The target was a DUF1697 domain-containing protein from Streptococcus.

Target sequence: MQRYLLLLRGINLGKQNKVIMPELREQLEKIGLEEVSSYINTGNLFFSSEENQSDIEKKITDVLSLHYDFSIPFVVIERSLILTESLPIWWEDSAKRKDALFYLPGTTKQTIEALIEDWELVDEDFLIGETALFWRVREEANAKQTAHSKKIMTKPFNQMVTLRNANTFNKLISLAKEK

Starting binder: MTNEEILQKAYEVFGLADLYFEKDDQIEKAAMESGKDQEEAEKMYEKGMSELFEELRKKLEALQ

Predicted structure:
Amino acid sequence: MQRYLLLLRGINLGKQNKVIMPELREQLEKIGLEEVSSYINTGNLFFSSEENQSDIEKKITDVLSLHYDFSIPFVVIERSLILTESLPIWWEDSAKRKDALFYLPGTTKQTIEALIEDWELVDEDFLIGETALFWRVREEANAKQTAHSKKIMTKPFNQMVTLRNANTFNKLISLAKEK
Amino acid sequence: MTNEEILQKAYEVFGLADLYFEKDDQIEKAAMESGKDQEEAEKMYEKGMSELFEELRKKLEALQ
Repeated sequence: MQRYLLLLRGINLGKQNKVIMPELREQLEKIGLEEVSSYINTGNLFFSSEENQSDIEKKITDVLSLHYDFSIPFVVIERSLILTESLPIWWEDSAKRKDALFYLPGTTKQTIEALIEDWELVDEDFLIGETALFWRVREEANAKQTAHSKKIMTKPFNQMVTLRNANTFNKLISLAKEK
Repeated sequence: MTNEEILQKAYEVFGLADLYFEKDDQIEKAAMESGKDQEEAEKMYEKGMSELFEELRKKLEALQ
């Protein structure tokens, strides 16, 4: 029995792309995922399963496409990978903004590295992790000039990842530790 | 405009991406620290985000 984090992208944008979390949890349980729980409406779920991860991902793809009329990109990450992630040394520092950008399927560290190697950084830092790209904007004074504001959130890069702010990320780590 | 289109355009407009990120963090924190149960906190978050997207829509329209 392994425990997984499921991260959905692009749901509950206000009242659009609506996913009612109790209904989603019920559908995931119906396909055999166990101990399904969620944190807020932005698509952060935990579940347990004895199935291999590729079969889990196929079942999630099928249930999402059956029950929703919009595309829901997602990533499934085994709990142990999240808990063993090497966080940046500055992850606990005060900053204007800190984000974890989890890789969606098809995105690799090498692809991320190649895309950002020529970017100009302004009062910002990043670390390319195993499950996510970690980014901080140090100060408000230049926040609007950063690669974070100009590059990360535009195509094609923004389609390769799903972003969680540091508050949510830290909560997910805490929840992953609880079982 | 859909809220997905509003968000995409806000990322492209100087200052609106920052507004989205700051307000989203505040709405999440307020909802989860409200002392409400999970269902009520999720409704608070949904309401706050709906209001944020309306604010973003109005600001984008004012730039046209």

All structures and binding outcomes here were computed predictions, and none was measured in an experiment.

## Mutant 1: Glu4Ile

In the binder's first helix, Glu4 only grazed the target's Leu13, Gln16 and Asn17. The prediction placed Glu4Ile level with the starting design, which remained the template. Isoleucine packed against Leu13, but this small hydrophobic contact apparently added little.

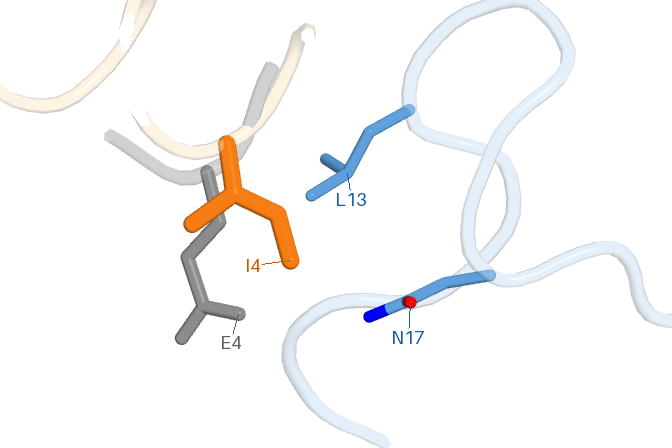
Glu4Ile beside target Leu13 and Asn17, with the old side chain gray, the new one orange and target residues blue. Each close-up shows one of several predicted models, with close polar atoms joined by dashes; some don't hold up in repeat predictions, and the text doesn't count them.

## Mutant 2: Asp18Val

Asp18, in the second helix, lay at the fringe of target Ala143, Lys144 and Ser149. With Asp18Val, predicted binding stayed where it was, and the template was kept. Valine packed on Ala143 and binder Asp24 paired with target Arg97, while binder Asn3 lost its hold on Leu13 and Gln16. These changes may have cancelled out.

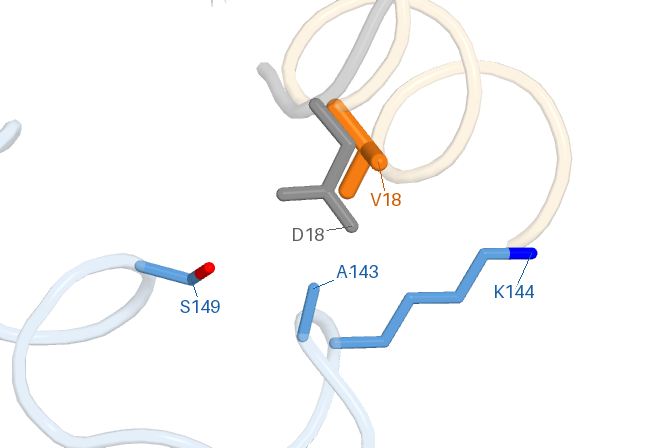
Asp18Val with target Ala143, Lys144 and Ser149.

## Mutant 3: Gln8Glu, Tyr11Met, Asp37Thr, Ala41Ser

In the first helix, Gln8 hydrogen-bonded to target Asn158 and Tyr11 rested on Met153. Asp37, in a loop, and Ala41, in the third helix, had no steady partners. The modelled interaction gained greatly in strength, and this mutant became the template.

Glu8 kept the hydrogen bond and added a salt bridge to Lys155, while flexible Met11 lay along the target from Ser149 to Met153. Thr37 and Ser41 made no lasting contact, and binder Glu22 gained a salt bridge to Lys96. Better charge pairing and packing probably helped, though no substitution was tested alone.

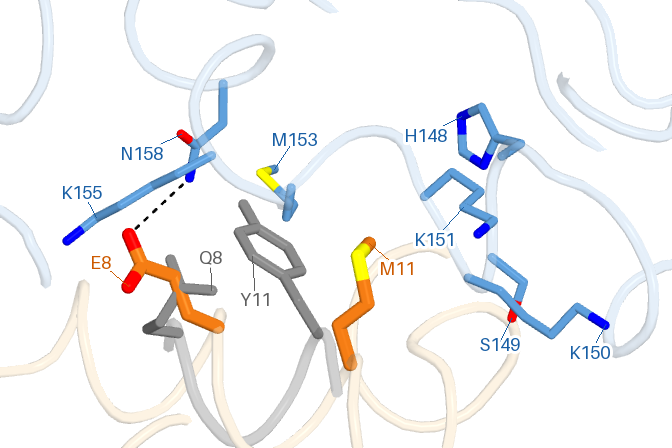
Tyr11Met and Gln8Glu with target Ser149, Lys150, Met153, Lys155 and Asn158.

## Mutant 4: Ala17Val, Glu28Asn, Glu42Tyr, Phe53Arg

Ala17 touched target Ala143, Lys144 and Ser149, and Glu28 hydrogen-bonded to Asn165, Asn167 and Thr168. In the third helix, Glu42 lay against Ile40 and Asn41, and Phe53 against Leu13. These substitutions severely compromised predicted affinity and were dropped.

The binder docked differently, with Asn28 on Arg97 and Leu163, Tyr42 on Ala143 and Lys144, and neither Val17 nor Arg53 engaged. Disturbing several separate contact sites at once probably unseated it.

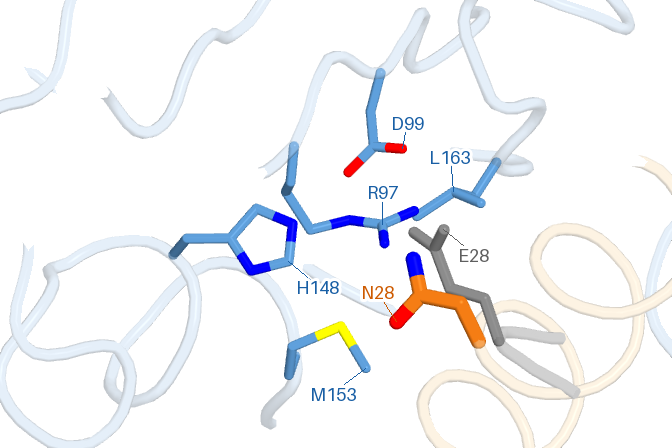
Glu28Asn in superposed models, with target Arg97, His148, Met153 and Leu163.

## Mutant 5: Phe21Leu

Phe21, in the second helix, packed against target Arg97, His148, Ile152 and Met153, and its backbone hydrogen-bonded to Arg97. With Phe21Leu present, the binder's hold was predicted to tighten, making this the new template.

Leucine sat among Arg97, Met153 and Leu163. Binder Leu7 reached Met153, and Ala17 formed a backbone-to-backbone hydrogen bond with Ser149, although Glu28 and Gln38 gave up hydrogen bonds to Thr168 and Ser38. The smaller hydrophobic side chain seemed to fit this site better than the ring.

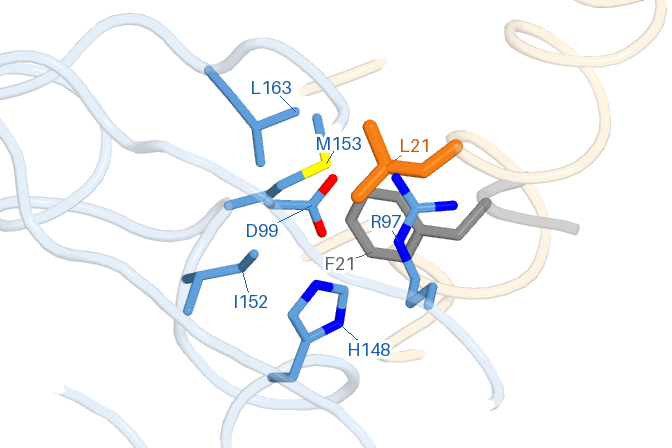
Phe21Leu with target Arg97, His148, Ile152, Met153 and Leu163.

## Mutant 6: Leu7Val, Met32Tyr, Tyr45Phe, Glu46Gln

Leu7 touched target Met153, Met32 covered Tyr39 and Ile40, and Tyr45 lay on Asn12 and Asn41. Glu46 packed against Lys15 and formed a salt bridge with Lys18. In summary, this was a large predicted setback, and the template stood.

The mutant could not be placed reliably on the target. Neutralizing Glu46 beside the lysines was a plausible cause, but could not be separated from the other substitutions.

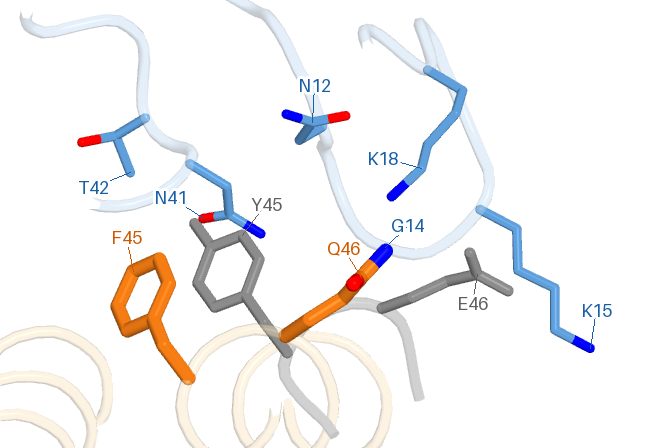
Glu46Gln and Tyr45Phe with target Asn12, Lys15, Lys18 and Asn41.

## Mutant 7: Glu8Trp, Ala17Ile, Leu21Asp, Met32Trp

Glu8 paired with target Lys155, Ala17 sat against Ser149 and Met153, Leu21 met Arg97, Met153 and Leu163, and Met32 covered Tyr39 and Ile40. The prediction put this mutant far below the template, and it was discarded.

No dependable binding mode emerged. Removing a salt bridge, putting a charge into a largely hydrophobic site and adding bulk at close contacts could each have contributed.

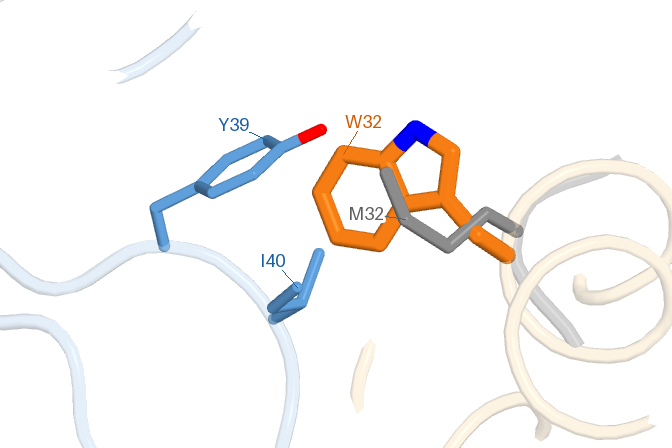
Met32Trp in superposed models, with target Tyr39 and Ile40.

## Mutant 8: Glu4Asp, Met11Tyr, Glu42Leu, Tyr45Arg

Glu4 grazed target Leu13 and Asn17, and Glu42 grazed Ile20, Met21, Pro22 and Asn41. Met11 packed on Met153, and Tyr45 on Asn12 and Asn41. Predicted binding got much worse, so the template was unchanged.

Each new residue found a partner. Asp4 hydrogen-bonded to Asn17, Tyr11 met Met153, Leu42 packed on Asn12, Ile20 and Asn41, and Arg45 bonded to the Asn12 backbone. Binder Leu7 and Ala17, however, lost contacts with Met153 and Ser149. The contacts did not explain so large a drop, though added positive charge near the target's lysine-rich loop may have mattered.

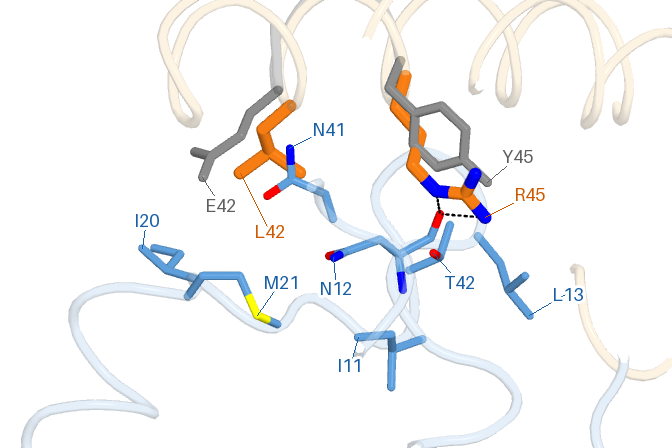
Glu42Leu and Tyr45Arg with target Asn12, Ile20, Met21 and Asn41.

## Mutant 9: Glu28Lys, Met32Gln

Late in the second helix, Glu28 touched target Ile40, and Met32 touched both Tyr39 and Ile40. The modelled interaction lost strength against the template, and neither substitution was kept.

Lys28 lay on Thr42, while Gln32 retained the packing and added a hydrogen bond to Tyr39. Elsewhere, binder Phe14 gained contacts as Leu7 and Ala17 lost some. Since position 32 kept its partners, the charge reversal at 28 was the likelier cause.

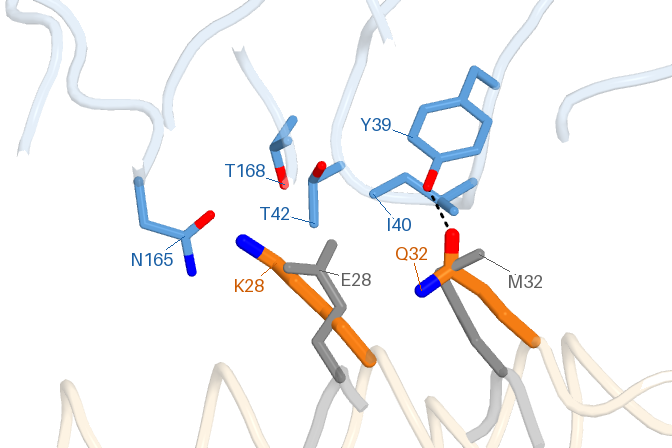
Glu28Lys and Met32Gln with target Tyr39, Ile40 and Thr42.

## Mutant 10: Thr2Gly, Glu46Arg

Thr2, near the binder's N-terminus, brushed target Gln16, while Glu46 lay against Lys15 and paired with Lys18. The substitutions sharply reduced predicted affinity and were not carried forward.

The model gave no trustworthy placement. Arginine would be expected to repel the lysines that glutamate had attracted, although an effect of Gly2 could not be excluded.

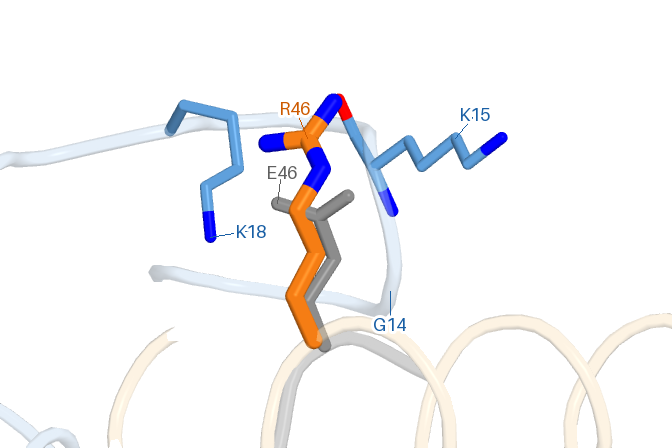
Glu46Arg in superposed models, with target Lys15 and Lys18.

## Mutant 11: Asp18Val

In the current template, Asp18 formed a salt bridge with target Lys96. With Asp18Val in this setting, the binder's hold was predicted to loosen greatly, and the template was retained.

The binder shifted, valine scarcely reached Ala143, and Leu7 and Ala17 lost contacts with Met153 and Ser149. Unlike in mutant 2, the substitution removed a salt bridge, apparently with too little packing in return.

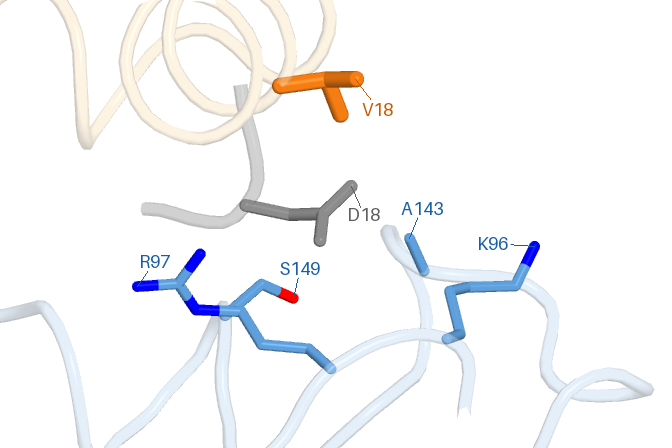
Asp18Val with target Lys96, Arg97, Ala143 and Ser149.

## Mutant 12: Asp24His, Gln38Glu

Asp24, in the second helix, had no steady partner, and Gln38, in the third, rested on target Pro22. The predicted result was an improvement, and the mutant became the template.

Glu38 stayed on Pro22 and added a salt bridge to Arg25, whereas His24 only brushed Thr42. Binder Glu12 reached Thr154 and Glu28 regained its bond to Thr168. The new charge pair was a likely contributor, though not isolated. The Leu7 and Ala17 contacts were lost here too, suggesting they were dispensable.

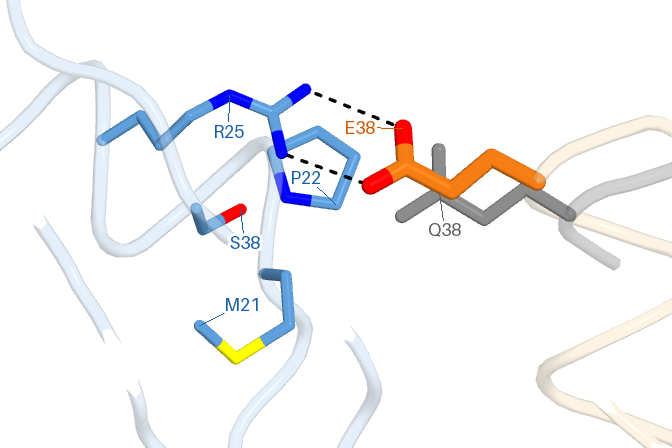
Gln38Glu with target Met21, Pro22, Arg25 and Ser38.

## Mutant 13: Glu22Ile, Glu28Ala, Glu38Tyr, Phe53Val

Glu22 paired with target Lys96, close to the like-charged Glu140, and Glu28 touched Ile40 and hydrogen-bonded to Thr42 and Thr168. Glu38 engaged Pro22 and Arg25, and Phe53 packed on Leu13. The prediction ranked this mutant far below the template, and it was set aside.

Ile22, Ala28 and Val53 made no steady contact. Tyr38 packed on Met21 and Pro22 and bonded to the Met21 backbone, which probably could not repay the lost salt bridges, hydrogen bonds and packing.

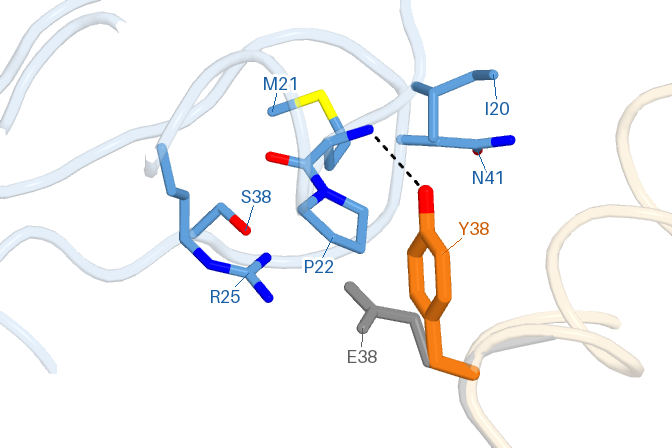
Glu38Tyr with target Met21, Pro22 and Arg25.

## Mutant 14: Glu4Gln, Phe14Pro, Asp18Val, Gly35Ala

Glu4 grazed target Leu13, Gln16 and Asn17, and Phe14 lay on Ala143, Lys144 and Ser149. Asp18 paired with Lys96 but was also near Glu140, while Gly35, in a loop, had no steady partner. Predicted binding got better, and all four substitutions entered the template.

Gln4 packed on Leu13, Pro14 on Lys144 and Lys150, and Val18 on Ala143, while Ala35 stayed clear. Binder Ala17 met Met153, and Ser41 hydrogen-bonded to Asn41. Compact proline, early in the second helix, may have let valine settle, with relief from Glu140 repulsion offsetting the lost salt bridge. Asp18Val had never helped alone, so its effect seemed to depend on its surroundings.

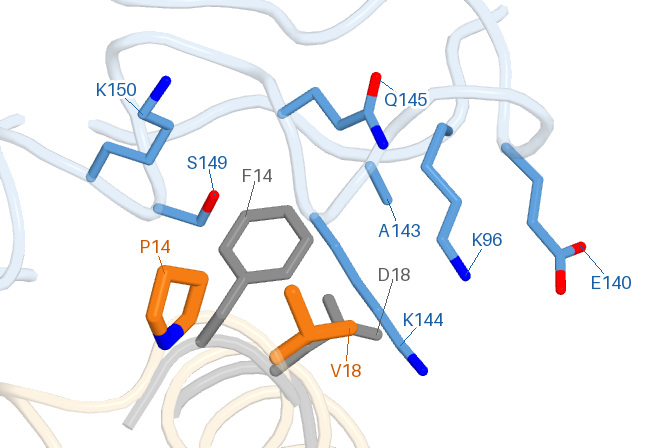
Phe14Pro and Asp18Val with target Lys96, Glu140, Ala143, Lys144 and Lys150.

## Mutant 15: Glu28Asp

Glu28 packed on target Ile40 and hydrogen-bonded to Thr42 and Thr168. The Glu28Asp interaction kept about the same predicted strength, and the template stayed. The shorter aspartate hardly reached these residues, suggesting that the negative charge mattered more than the particular hydrogen bonds.

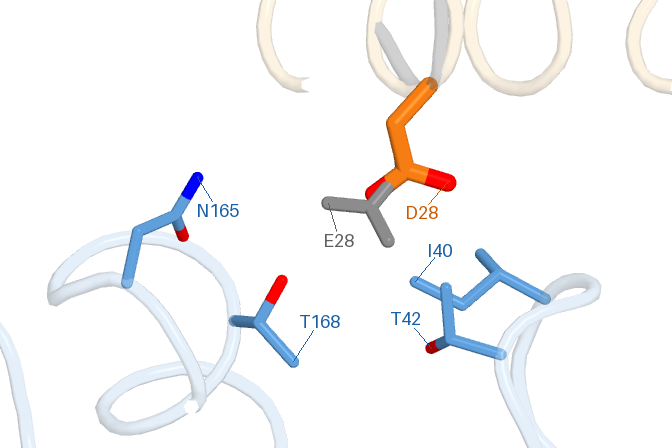
Glu28Asp with target Ile40, Thr42, Asn165 and Thr168.

## Mutant 16: Asn3Gln, Gln4Glu, Pro14Glu, Glu28Ser

Asn3 hydrogen-bonded to target Leu13 and Gln16, Gln4 packed on Leu13, and Pro14 on Lys144 and Lys150. Glu28 engaged Ile40, Thr42 and Thr168. The substitutions heavily compromised predicted affinity and were rejected.

Gln3 bonded to the Lys15 and Gln16 backbones, and Glu14 bonded to Ser149 while touching Lys150. Glu4 made only glancing contact and Ser28 none that lasted, and binder Glu12 and Ala17 came away from the Met153 to Lys155 stretch. Losing both the proline and the acid at 28 may have outweighed the new bonds.

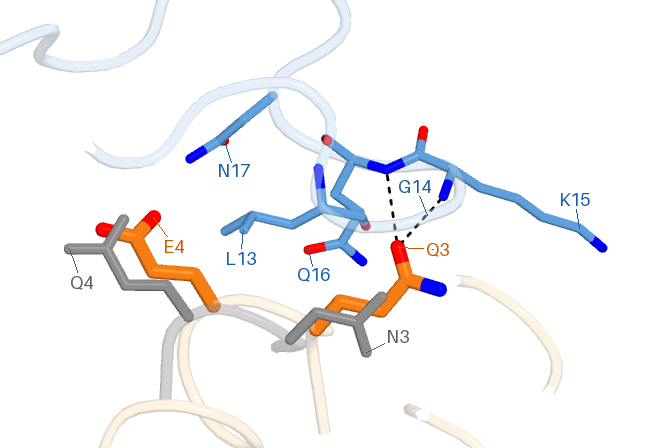
Asn3Gln and Gln4Glu with target Leu13, Lys15, Gln16 and Asn17.

## Mutant 17: Met32Asn

Met32 covered target Tyr39 and Ile40. With Met32Asn present, the binder's grip was predicted to hold, and the template was unchanged. Asparagine still touched Ile40 and swapped packing on Tyr39 for a hydrogen bond, apparently an even trade.

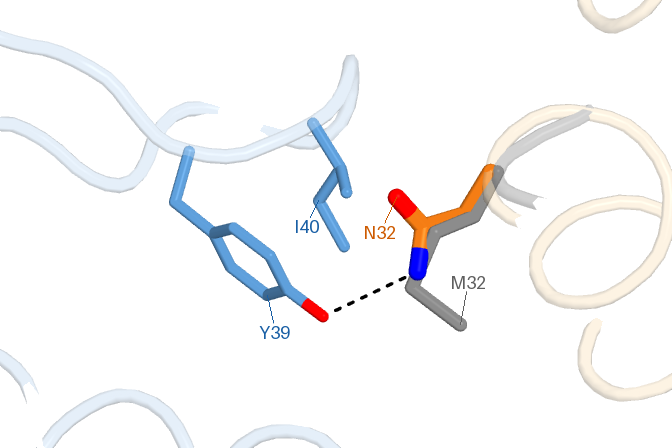
Met32Asn with target Tyr39 and Ile40.

## What the predictions favored

The best design was mutant 14, which carried the substitutions of mutants 3, 5 and 12 as well. It was predicted to bind far better than the starting design, with a confidently modelled interface.

Final binder: MTNQEILEKAMEVPGLAVLYLEKHDQIEKAAMESAKTEEESEKMYEKGMSELFEELRKKLEALQ

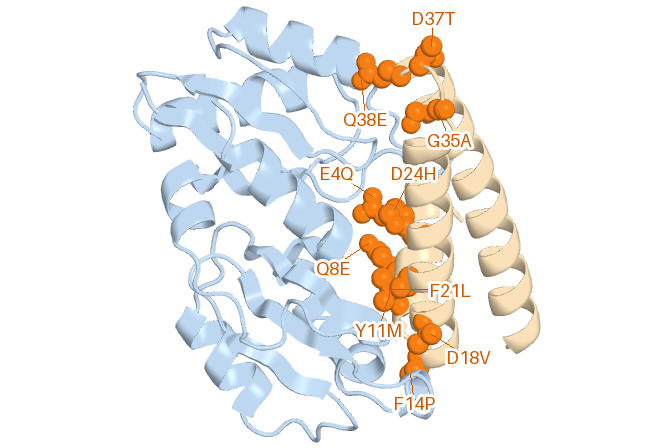
The final complex, with the target pale blue, the binder pale orange and side chains that differ from the start as orange spheres.

The predictions favored acidic binder residues opposite the target's basic ones: Glu8 at Lys155, Glu22 at Lys96, Asp25 at Arg97, Glu38 at Arg25, and Glu42 and Glu46 at Lys18. They also favored an acid, long or short, at position 28.

Around target Met153, they favored compact or flexible hydrophobic residues, namely Met11, Ala17 and Leu21, with leucine over phenylalanine the only gain traced to a single substitution. Pro14 and Val18 suited the Ala143 to Lys150 stretch in combination. Asn3, Tyr45 and Phe53 held the target's Asn12 to Gln16 loop, while position 4 tolerated isoleucine and position 32 accepted methionine or asparagine.

Mutants fared poorly in the predictions when they removed the acid at 28 or 46, enlarged Ala17, put an aromatic ring at 32 or replaced Phe53. Those substitutions always came with others, so each remained a suspect rather than a proven cause. The predictions also argued against giving up a salt bridge without gaining packing in return.